Designing a nanobody against a Clostridiaceae DUF2508 protein

A phenylalanine sat on a helix of the target, a DUF2508 domain-containing protein from Clostridiaceae. With a valine and an isoleucine, it formed a hydrophobic patch among charged, mostly acidic, side chains. The structures and changes in binding described here were all predicted, and none was measured.

Target sequence: MNRYSVVQYLLRKGSKYTPKQKKLLKDIEMARQELERCRIYFDTVKDPHLVDYAIYMEEAAKAKYMYLLNEMKKNKIKLKYKNISKNLDNNRKLS

Starting nanobody: DVQLQESGGGSVQAGGSLTLSCTASGLISRLRYIGWYRQAPGKERELIATITDSRMILYKDSVQGRFIITRDNTGDNTKSTVTLQMNRLKPEDTAVYYCNTYDKVTGEHTWGQGTRVTVSS

In silico complex, binder last:
Amino acid sequence: MNRYSVVQYLLRKGSKYTPKQKKLLKDIEMARQELERCRIYFDTVKDPHLVDYAIYMEEAAKAKYMYLLNEMKKNKIKLKYKNISKNLDNNRKLS
Amino acid sequence: DVQLQESGGGSVQAGGSLTLSCTASGLISRLRYIGWYRQAPGKERELIATITDSRMILYKDSVQGRFIITRDNTGDNTKSTVTLQMNRLKPEDTAVYYCNTYDKVTGEHTWGQGTRVTVSS
């Protein structure tokens, strides 16, 4: 079964990434997982007194994930991250 | 010290649209977010949409893509109006809808009295 993330798959296939690029790929995957955890928490929170906490958590996770995606572009990591970008775009709501 | 006025509820056939409005007045510069909850008969009240003071919008998955929350940014520190456009309504959207705010200084919530939405098949 393909249970690996795209990042973990690329690292396993022995792609020739520099140590900096490998660390960045790991950091992006960790940030993606944290953002998903925050989104699930927001979707399930029931206590109104915890809603603001859930919102702050998701805001911070999105900011970190966006920063790391920009670092990936600066470091010329050419991945087909269409699904990750679409997930972030689908969750980004601005008024 | 914030006051809420809700409006826009009513009855509609499935597939139709309704627009809810919530006007917050008073010390609104301290509000962290203005959100919408709903409570269907026999169900727990659930948060469905919120818009924050940083203009971040969050939706529950069950309404994502069908509901649109917007906020009037007038620069007037005495009133703010939040609108929930509800499209492609389903009978399962039948509920009492509550506007809710959160004061980031006091940590207190303010709730509207609720407005009923009925979606018939």

Residues are numbered sequentially along each chain, without an antibody numbering scheme. The nanobody covered the target's Phe42, Val51 and Ile55 using both CDR and framework residues. Each trial mutated the current lead, meaning the best design so far, and only improvements were carried forward.

1. Binding was examined for tyrosine 102 to lysine, in CDR3, and the prediction was parity with the current lead. Like the tyrosine, the lysine lay against the target's Asp52, and it added a salt bridge. Meanwhile the binder's His109 lost its hydrogen bond to the backbone of target Pro48, which may have offset any gain. The tyrosine stayed.

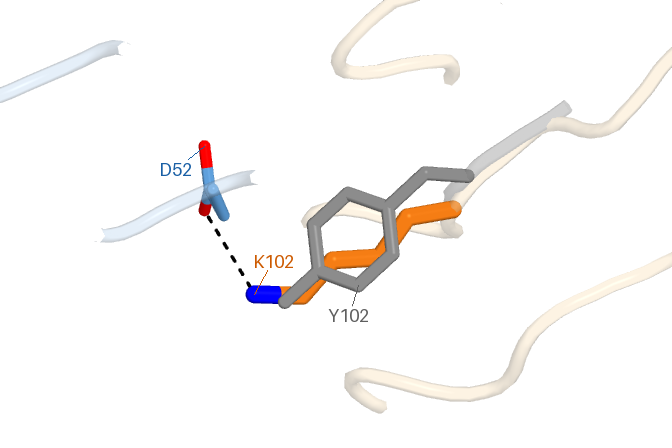
Tyrosine 102 to lysine beside target Asp52, with the old side chain gray, the new one orange and the target's residues blue. Dashes in these pictures mark polar contacts in a single prediction; a bond that most other predictions lack is treated as absent in the text.

2. Leucine 58 to tyrosine, in CDR2, versus the current lead: weaker predicted binding. The leucine had nestled against the target's Phe42, Ile55 and Glu58. The variant could not be placed reliably, so a poor fit for the longer, rigid side chain was only an inference.

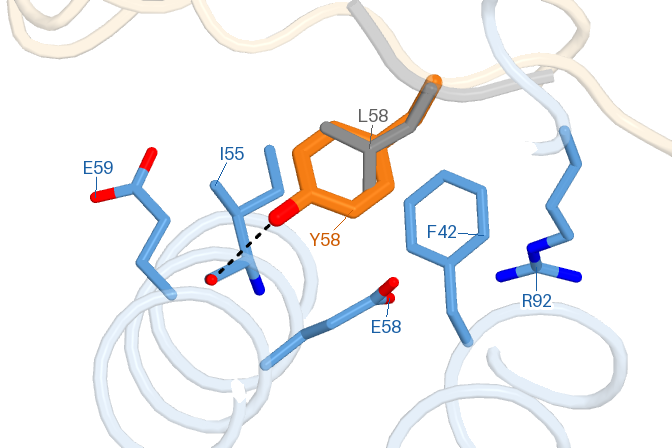
Leucine 58 to tyrosine, with target Phe42, Ile55, Glu58, Glu59 and Arg92.

3. When tyrosine 33 to isoleucine (CDR1), serine 54 to glutamate and tyrosine 59 to aspartate (CDR2), and histidine 109 to valine (CDR3) were introduced together, the prediction was looser binding. In the lead, Tyr33 covered the target's Val51, Asp52 and Ile55, while the other three met target Glu59, Lys93 and Pro48, respectively. No dependable pose emerged. Adding acids near an acidic surface may have hurt, but no single mutation could be blamed.

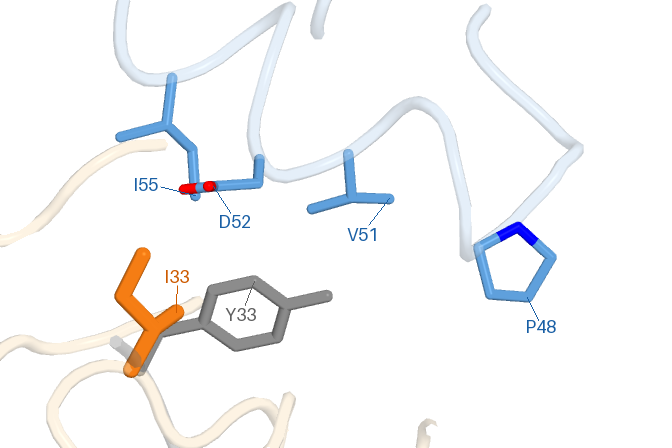
Tyrosine 33 to isoleucine, laid onto the earlier design's pose, with target Pro48, Val51, Asp52 and Ile55.

4. With tyrosine 59 to isoleucine made in CDR2, the binder was expected to bind about equally well. The tyrosine had rested on the target's Lys93, whereas the isoleucine only grazed target Phe42. The Lys93 contact therefore seemed dispensable, but the lead was unchanged.

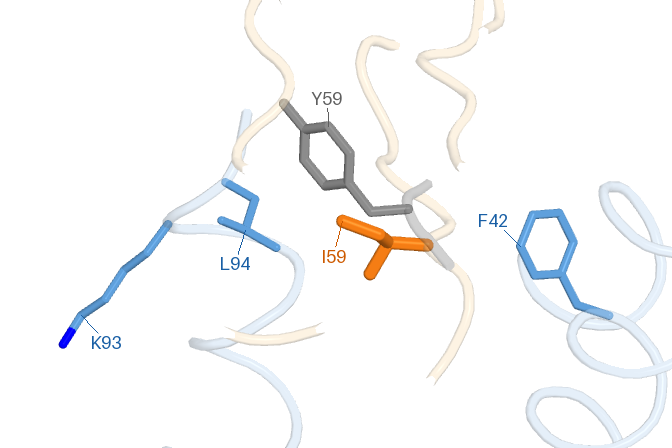
Tyrosine 59 to isoleucine, with target Phe42, Lys93 and Leu94.

5. The variant combining tyrosine 33 to tryptophan (CDR1), arginine 55 to asparagine and leucine 58 to tyrosine (CDR2), and glycine 107 to serine (CDR3) was predicted to bind worse. The binder's Arg55 and Gly107 had hardly reached the target, while its Tyr33 and Leu58 sat on the hydrophobic patch. The new contacts were uncertain. Tyrosine at 58 had already been unfavorable alone, so this said little about the other mutations.

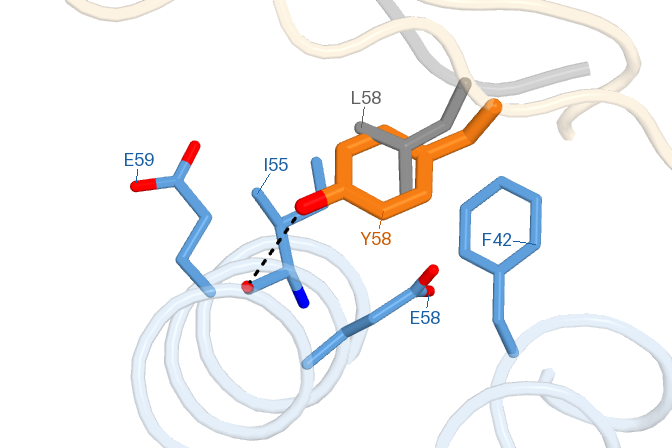
Leucine 58 to tyrosine in the combined variant, with target Phe42, Ile55, Glu58 and Glu59.

6. For leucine 58 to arginine, the computed result was a loss of binding relative to the current lead. Arginine might in principle have paired with the target's Glu58, but there was no trustworthy pose to show it. As with tyrosine, losing the leucine's compact, nonpolar fit against target Phe42 and Ile55 was a plausible cause.

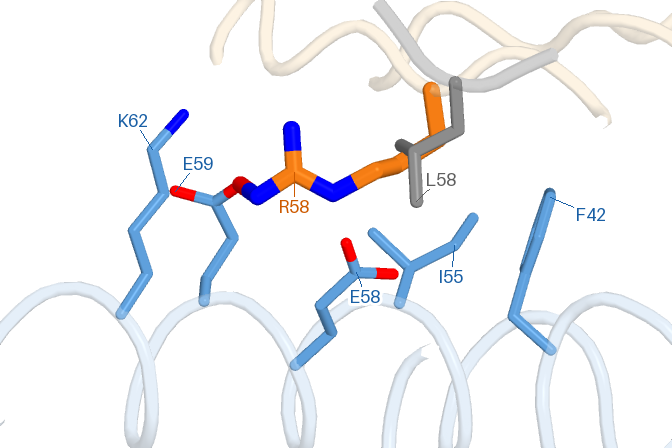
Leucine 58 to arginine, with target Phe42, Ile55, Glu58, Glu59 and Lys62.

7. Histidine 109 to leucine, in CDR3, versus the current lead: stronger predicted binding. The histidine had touched the target's Pro48 and hydrogen bonded to its backbone. Leucine gave up that bond but lay against both Pro48 and His49 of the target, suggesting that these rings suited a nonpolar partner. Elsewhere, binder Tyr37 reached target Pro48, and binder Gln64 hydrogen bonded to the backbone of target Asn90. This variant became the lead.

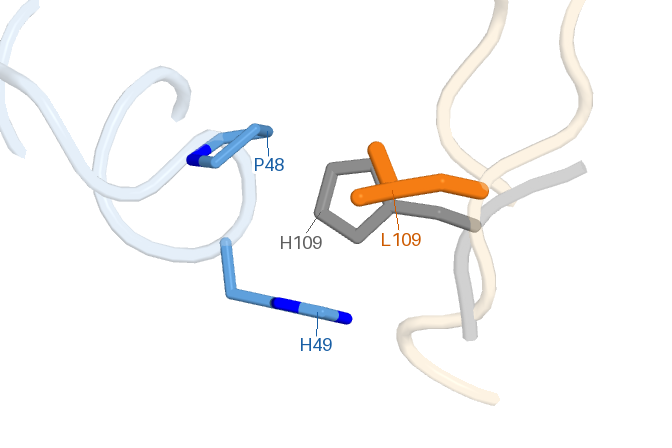
Histidine 109 to leucine, with target Pro48 and His49.

8. Introducing methionine 56 to phenylalanine, in CDR2, gave tighter modelled binding. The methionine had run along the target's Glu58, Glu59 and Lys62. Phenylalanine kept the latter two and exchanged Glu58 for Ile55, probably extending the cover over the hydrophobic patch. The recently gained contacts of binder Tyr37 and Gln64 disappeared, and the mutation was carried forward.

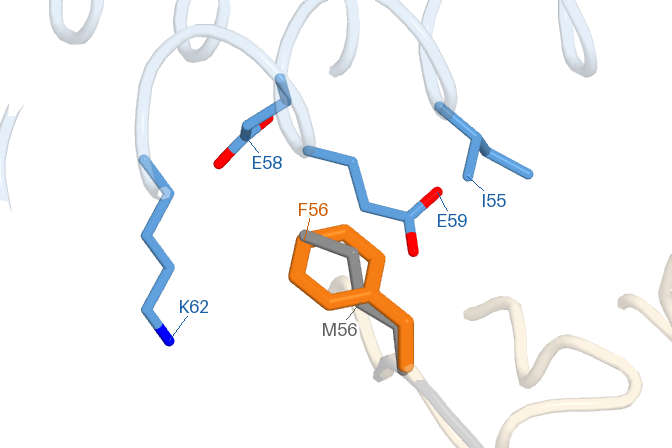
Methionine 56 to phenylalanine, with target Ile55, Glu58, Glu59 and Lys62.

9. Once tyrosine 33 to aspartate was made in CDR1, the binder was predicted to bind far worse. No reliable pose was found. The likely cost was removing the ring that covered the target's Val51, Asp52 and Ile55, perhaps compounded by repulsion from Asp52.

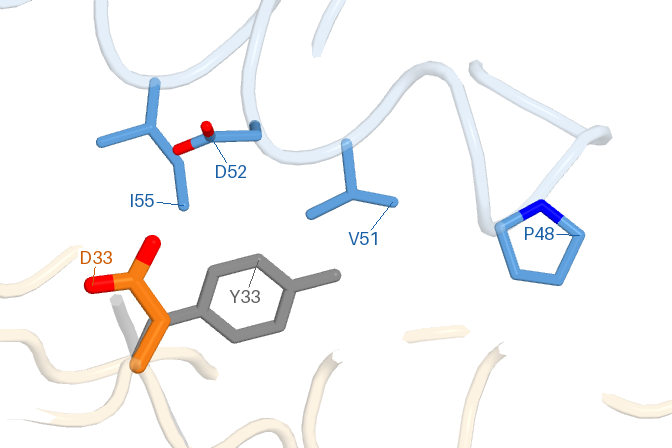
Tyrosine 33 to aspartate, laid onto the earlier design's pose, with target Pro48, Val51, Asp52 and Ile55.

10. The variant with threonine 50 to tyrosine and phenylalanine 56 to leucine (CDR2), plus tyrosine 102 to tryptophan and leucine 109 to isoleucine (CDR3), bound far worse in the prediction. All four original residues had touched the target, with binder Thr50 tucked against target Phe42 and Ile55. A large ring there may have crowded the interface, but the pose was unresolved and the effects could not be separated.

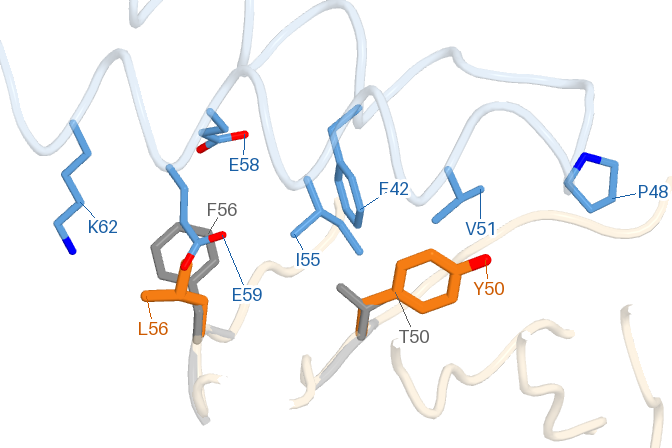
Phenylalanine 56 to leucine and threonine 50 to tyrosine, laid onto the earlier design's pose, with target residues including Phe42, Ile55 and Glu59.

11. Binding was computed for glycine 107 to lysine, in CDR3, and came out about level with the current lead. Both residues merely brushed the target's His49. The added charge found no acidic partner, and the glycine was retained.

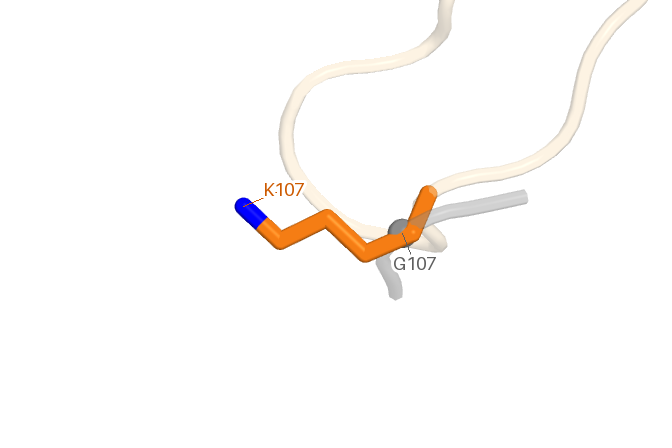
Glycine 107 to lysine, with no target residue close enough to be drawn.

12. Arginine 32 to proline (CDR1), serine 54 to threonine and arginine 55 to glycine (CDR2), and tyrosine 102 to lysine (CDR3), together versus the current lead: stronger predicted binding. Binder Arg32 had formed salt bridges with the target's Asp52 and Glu59 and a hydrogen bond to its Tyr56, whereas proline only skimmed Tyr56. Binder positions 54 and 55 made little contact before or after, and binder Thr52 lost touch with target Ile55. The new Lys102 formed a salt bridge with target Asp52 and a hydrogen bond to the backbone of target His49.

With so much lost, the contacts did not readily explain the gain. Lysine 102 alone had been neutral in the starting design, so it may have helped only once Arg32 no longer shared its partner, or proline and glycine may have favored better loop shapes. All four mutations were carried forward as a group.

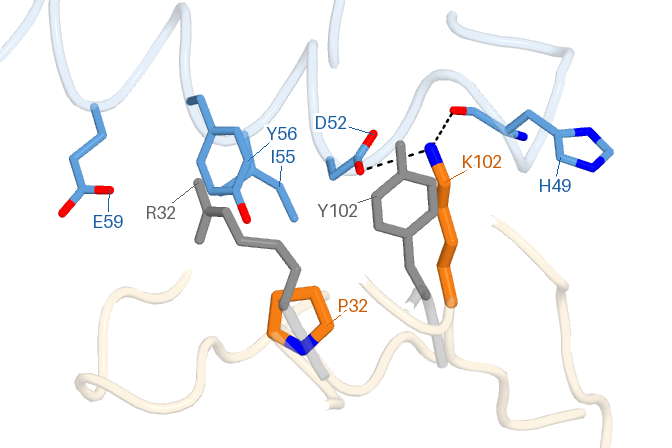
Arginine 32 to proline and tyrosine 102 to lysine, with target His49, Asp52, Ile55, Tyr56 and Glu59.

13. When glycine 107 to serine was introduced in CDR3, predicted binding held steady. Serine also scarcely reached the target's His49. Binder Lys102 shifted its packing from target Asp52 to His49 but kept its salt bridge. The lead stayed as it was.

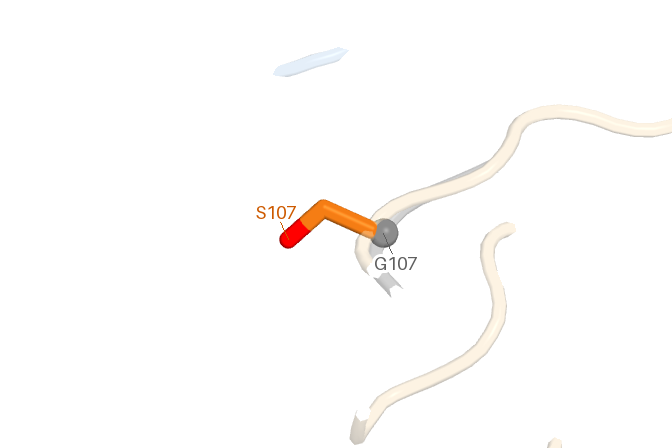
Glycine 107 to serine, with no target residue near enough to be shown.

14. With threonine 50 to asparagine made in CDR2, the binder was expected to bind far worse. Threonine had sat against the target's Phe42 and Ile55. Asparagine, though similar in size, offered a polar amide and no methyl group, probably a poor match for those nonpolar neighbors. Its own contacts could not be established.

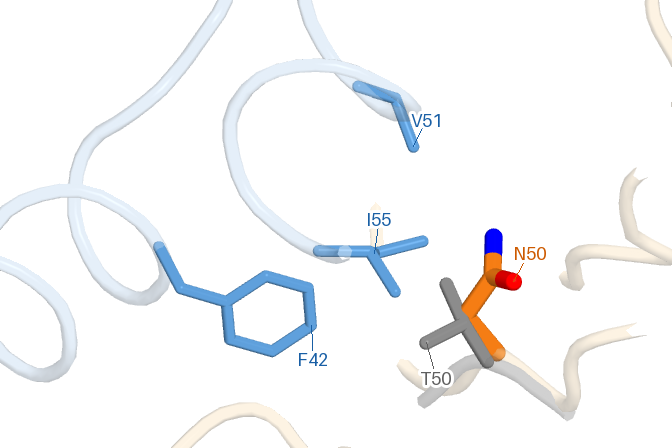
Threonine 50 to asparagine, with target Phe42, Val51 and Ile55.

15. The leucine 58 to tryptophan variant was predicted to bind the target far worse. Tryptophan still met target Phe42, but left Ile55 and Glu58 for Arg92. Binder Tyr33 came off target Ile55, binder Thr50 came off target Phe42, and the salt bridge from binder Glu44 to target Lys46 broke. New contacts from the binder's Pro32, Thr52 and Thr54 did not compensate. The bulky ring apparently disturbed its neighbors' fit, consistent with the losses for tyrosine and arginine here.

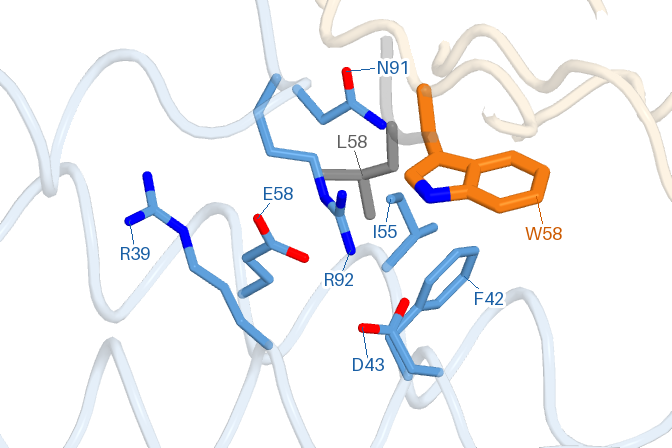
Leucine 58 to tryptophan, with target residues including Phe42, Ile55, Glu58 and Arg92.

16. Binding was examined for tyrosine 33 to arginine, and the prediction was a large loss relative to the current lead. A positive charge might have seemed suited to the target's Asp52, but no convincing pose resulted. Since both charges fared badly here, the missing ring over target Val51 and Ile55 was the likelier explanation.

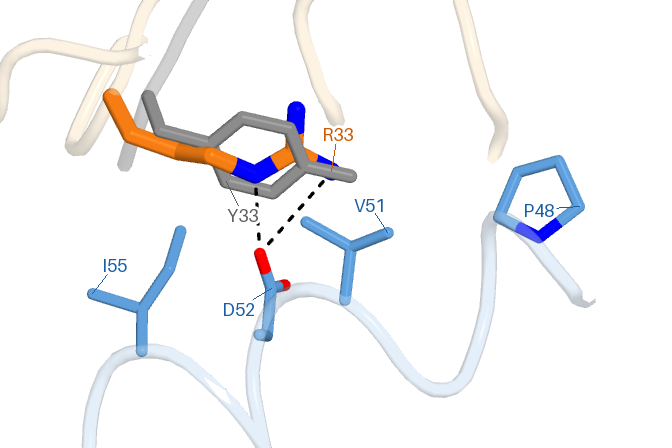
Tyrosine 33 to arginine, laid onto the earlier design's pose, with target Pro48, Val51, Asp52 and Ile55.

17. Tyrosine 33 to glutamine versus the current lead: far weaker predicted binding. The nanobody shifted, and glutamine touched target Phe42 and hydrogen bonded to Glu58 instead of covering Val51, Asp52 and Ile55. Binder Asp61 also lost its packing and backbone hydrogen bond with target Asp43. This suggested that the tyrosine helped set the position of the whole binder.

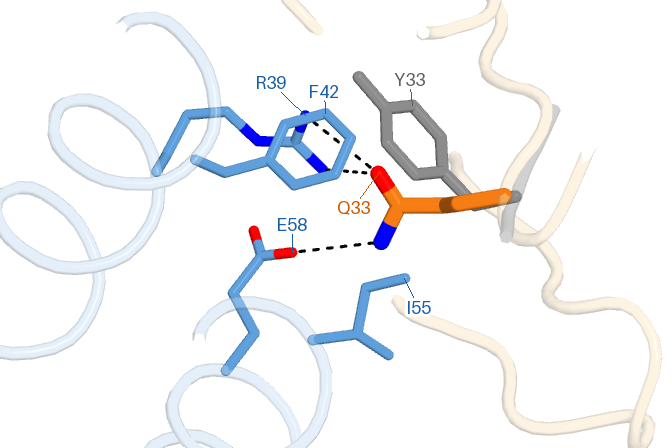
Tyrosine 33 to glutamine, with the old binder laid onto the new pose beside target Arg39, Phe42, Ile55 and Glu58.

The best design was the one from trial 12, differing from the start by Pro32, Thr54, Gly55, Phe56, Lys102 and Leu109. It was predicted to bind far better than the starting nanobody, with moderate confidence in the modelled interface.

Final nanobody: DVQLQESGGGSVQAGGSLTLSCTASGLISRLPYIGWYRQAPGKERELIATITDTGFILYKDSVQGRFIITRDNTGDNTKSTVTLQMNRLKPEDTAVYYCNTKDKVTGELTWGQGTRVTVSS

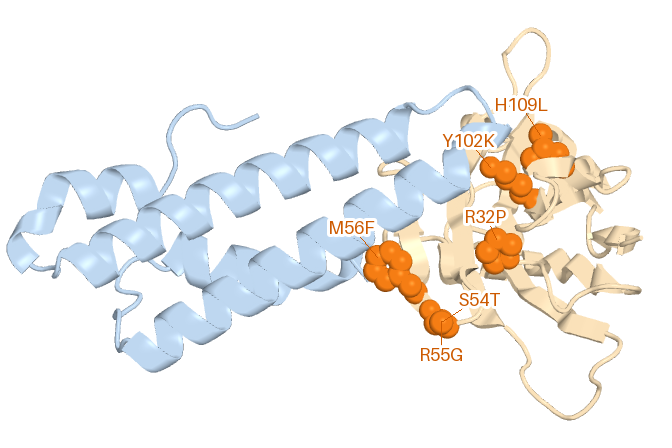
The whole final complex, with the target pale blue, the binder pale orange and the side chains that differ from the start as orange spheres.

The predictions favored a close, largely nonpolar fit over the target's Phe42, Val51 and Ile55. On the binder, that meant tyrosine at 33, a small threonine at 50, a compact leucine at 58 and phenylalanine at 56, with leucine at 109 against target Pro48 and His49. Lysine at 102, paired with target Asp52, was favored only in company with Pro32, Thr54 and Gly55. The framework added packing through Leu47 and Trp111 and salt bridges through Glu44, Lys60 and Asp61, although none of these was varied. Binder positions 59 and 107 tolerated their single mutations without benefit. The changes to avoid were charged or amide side chains at 33, asparagine at 50 and larger side chains at 58, even where a nearby acid on the target seemed to invite a positive charge.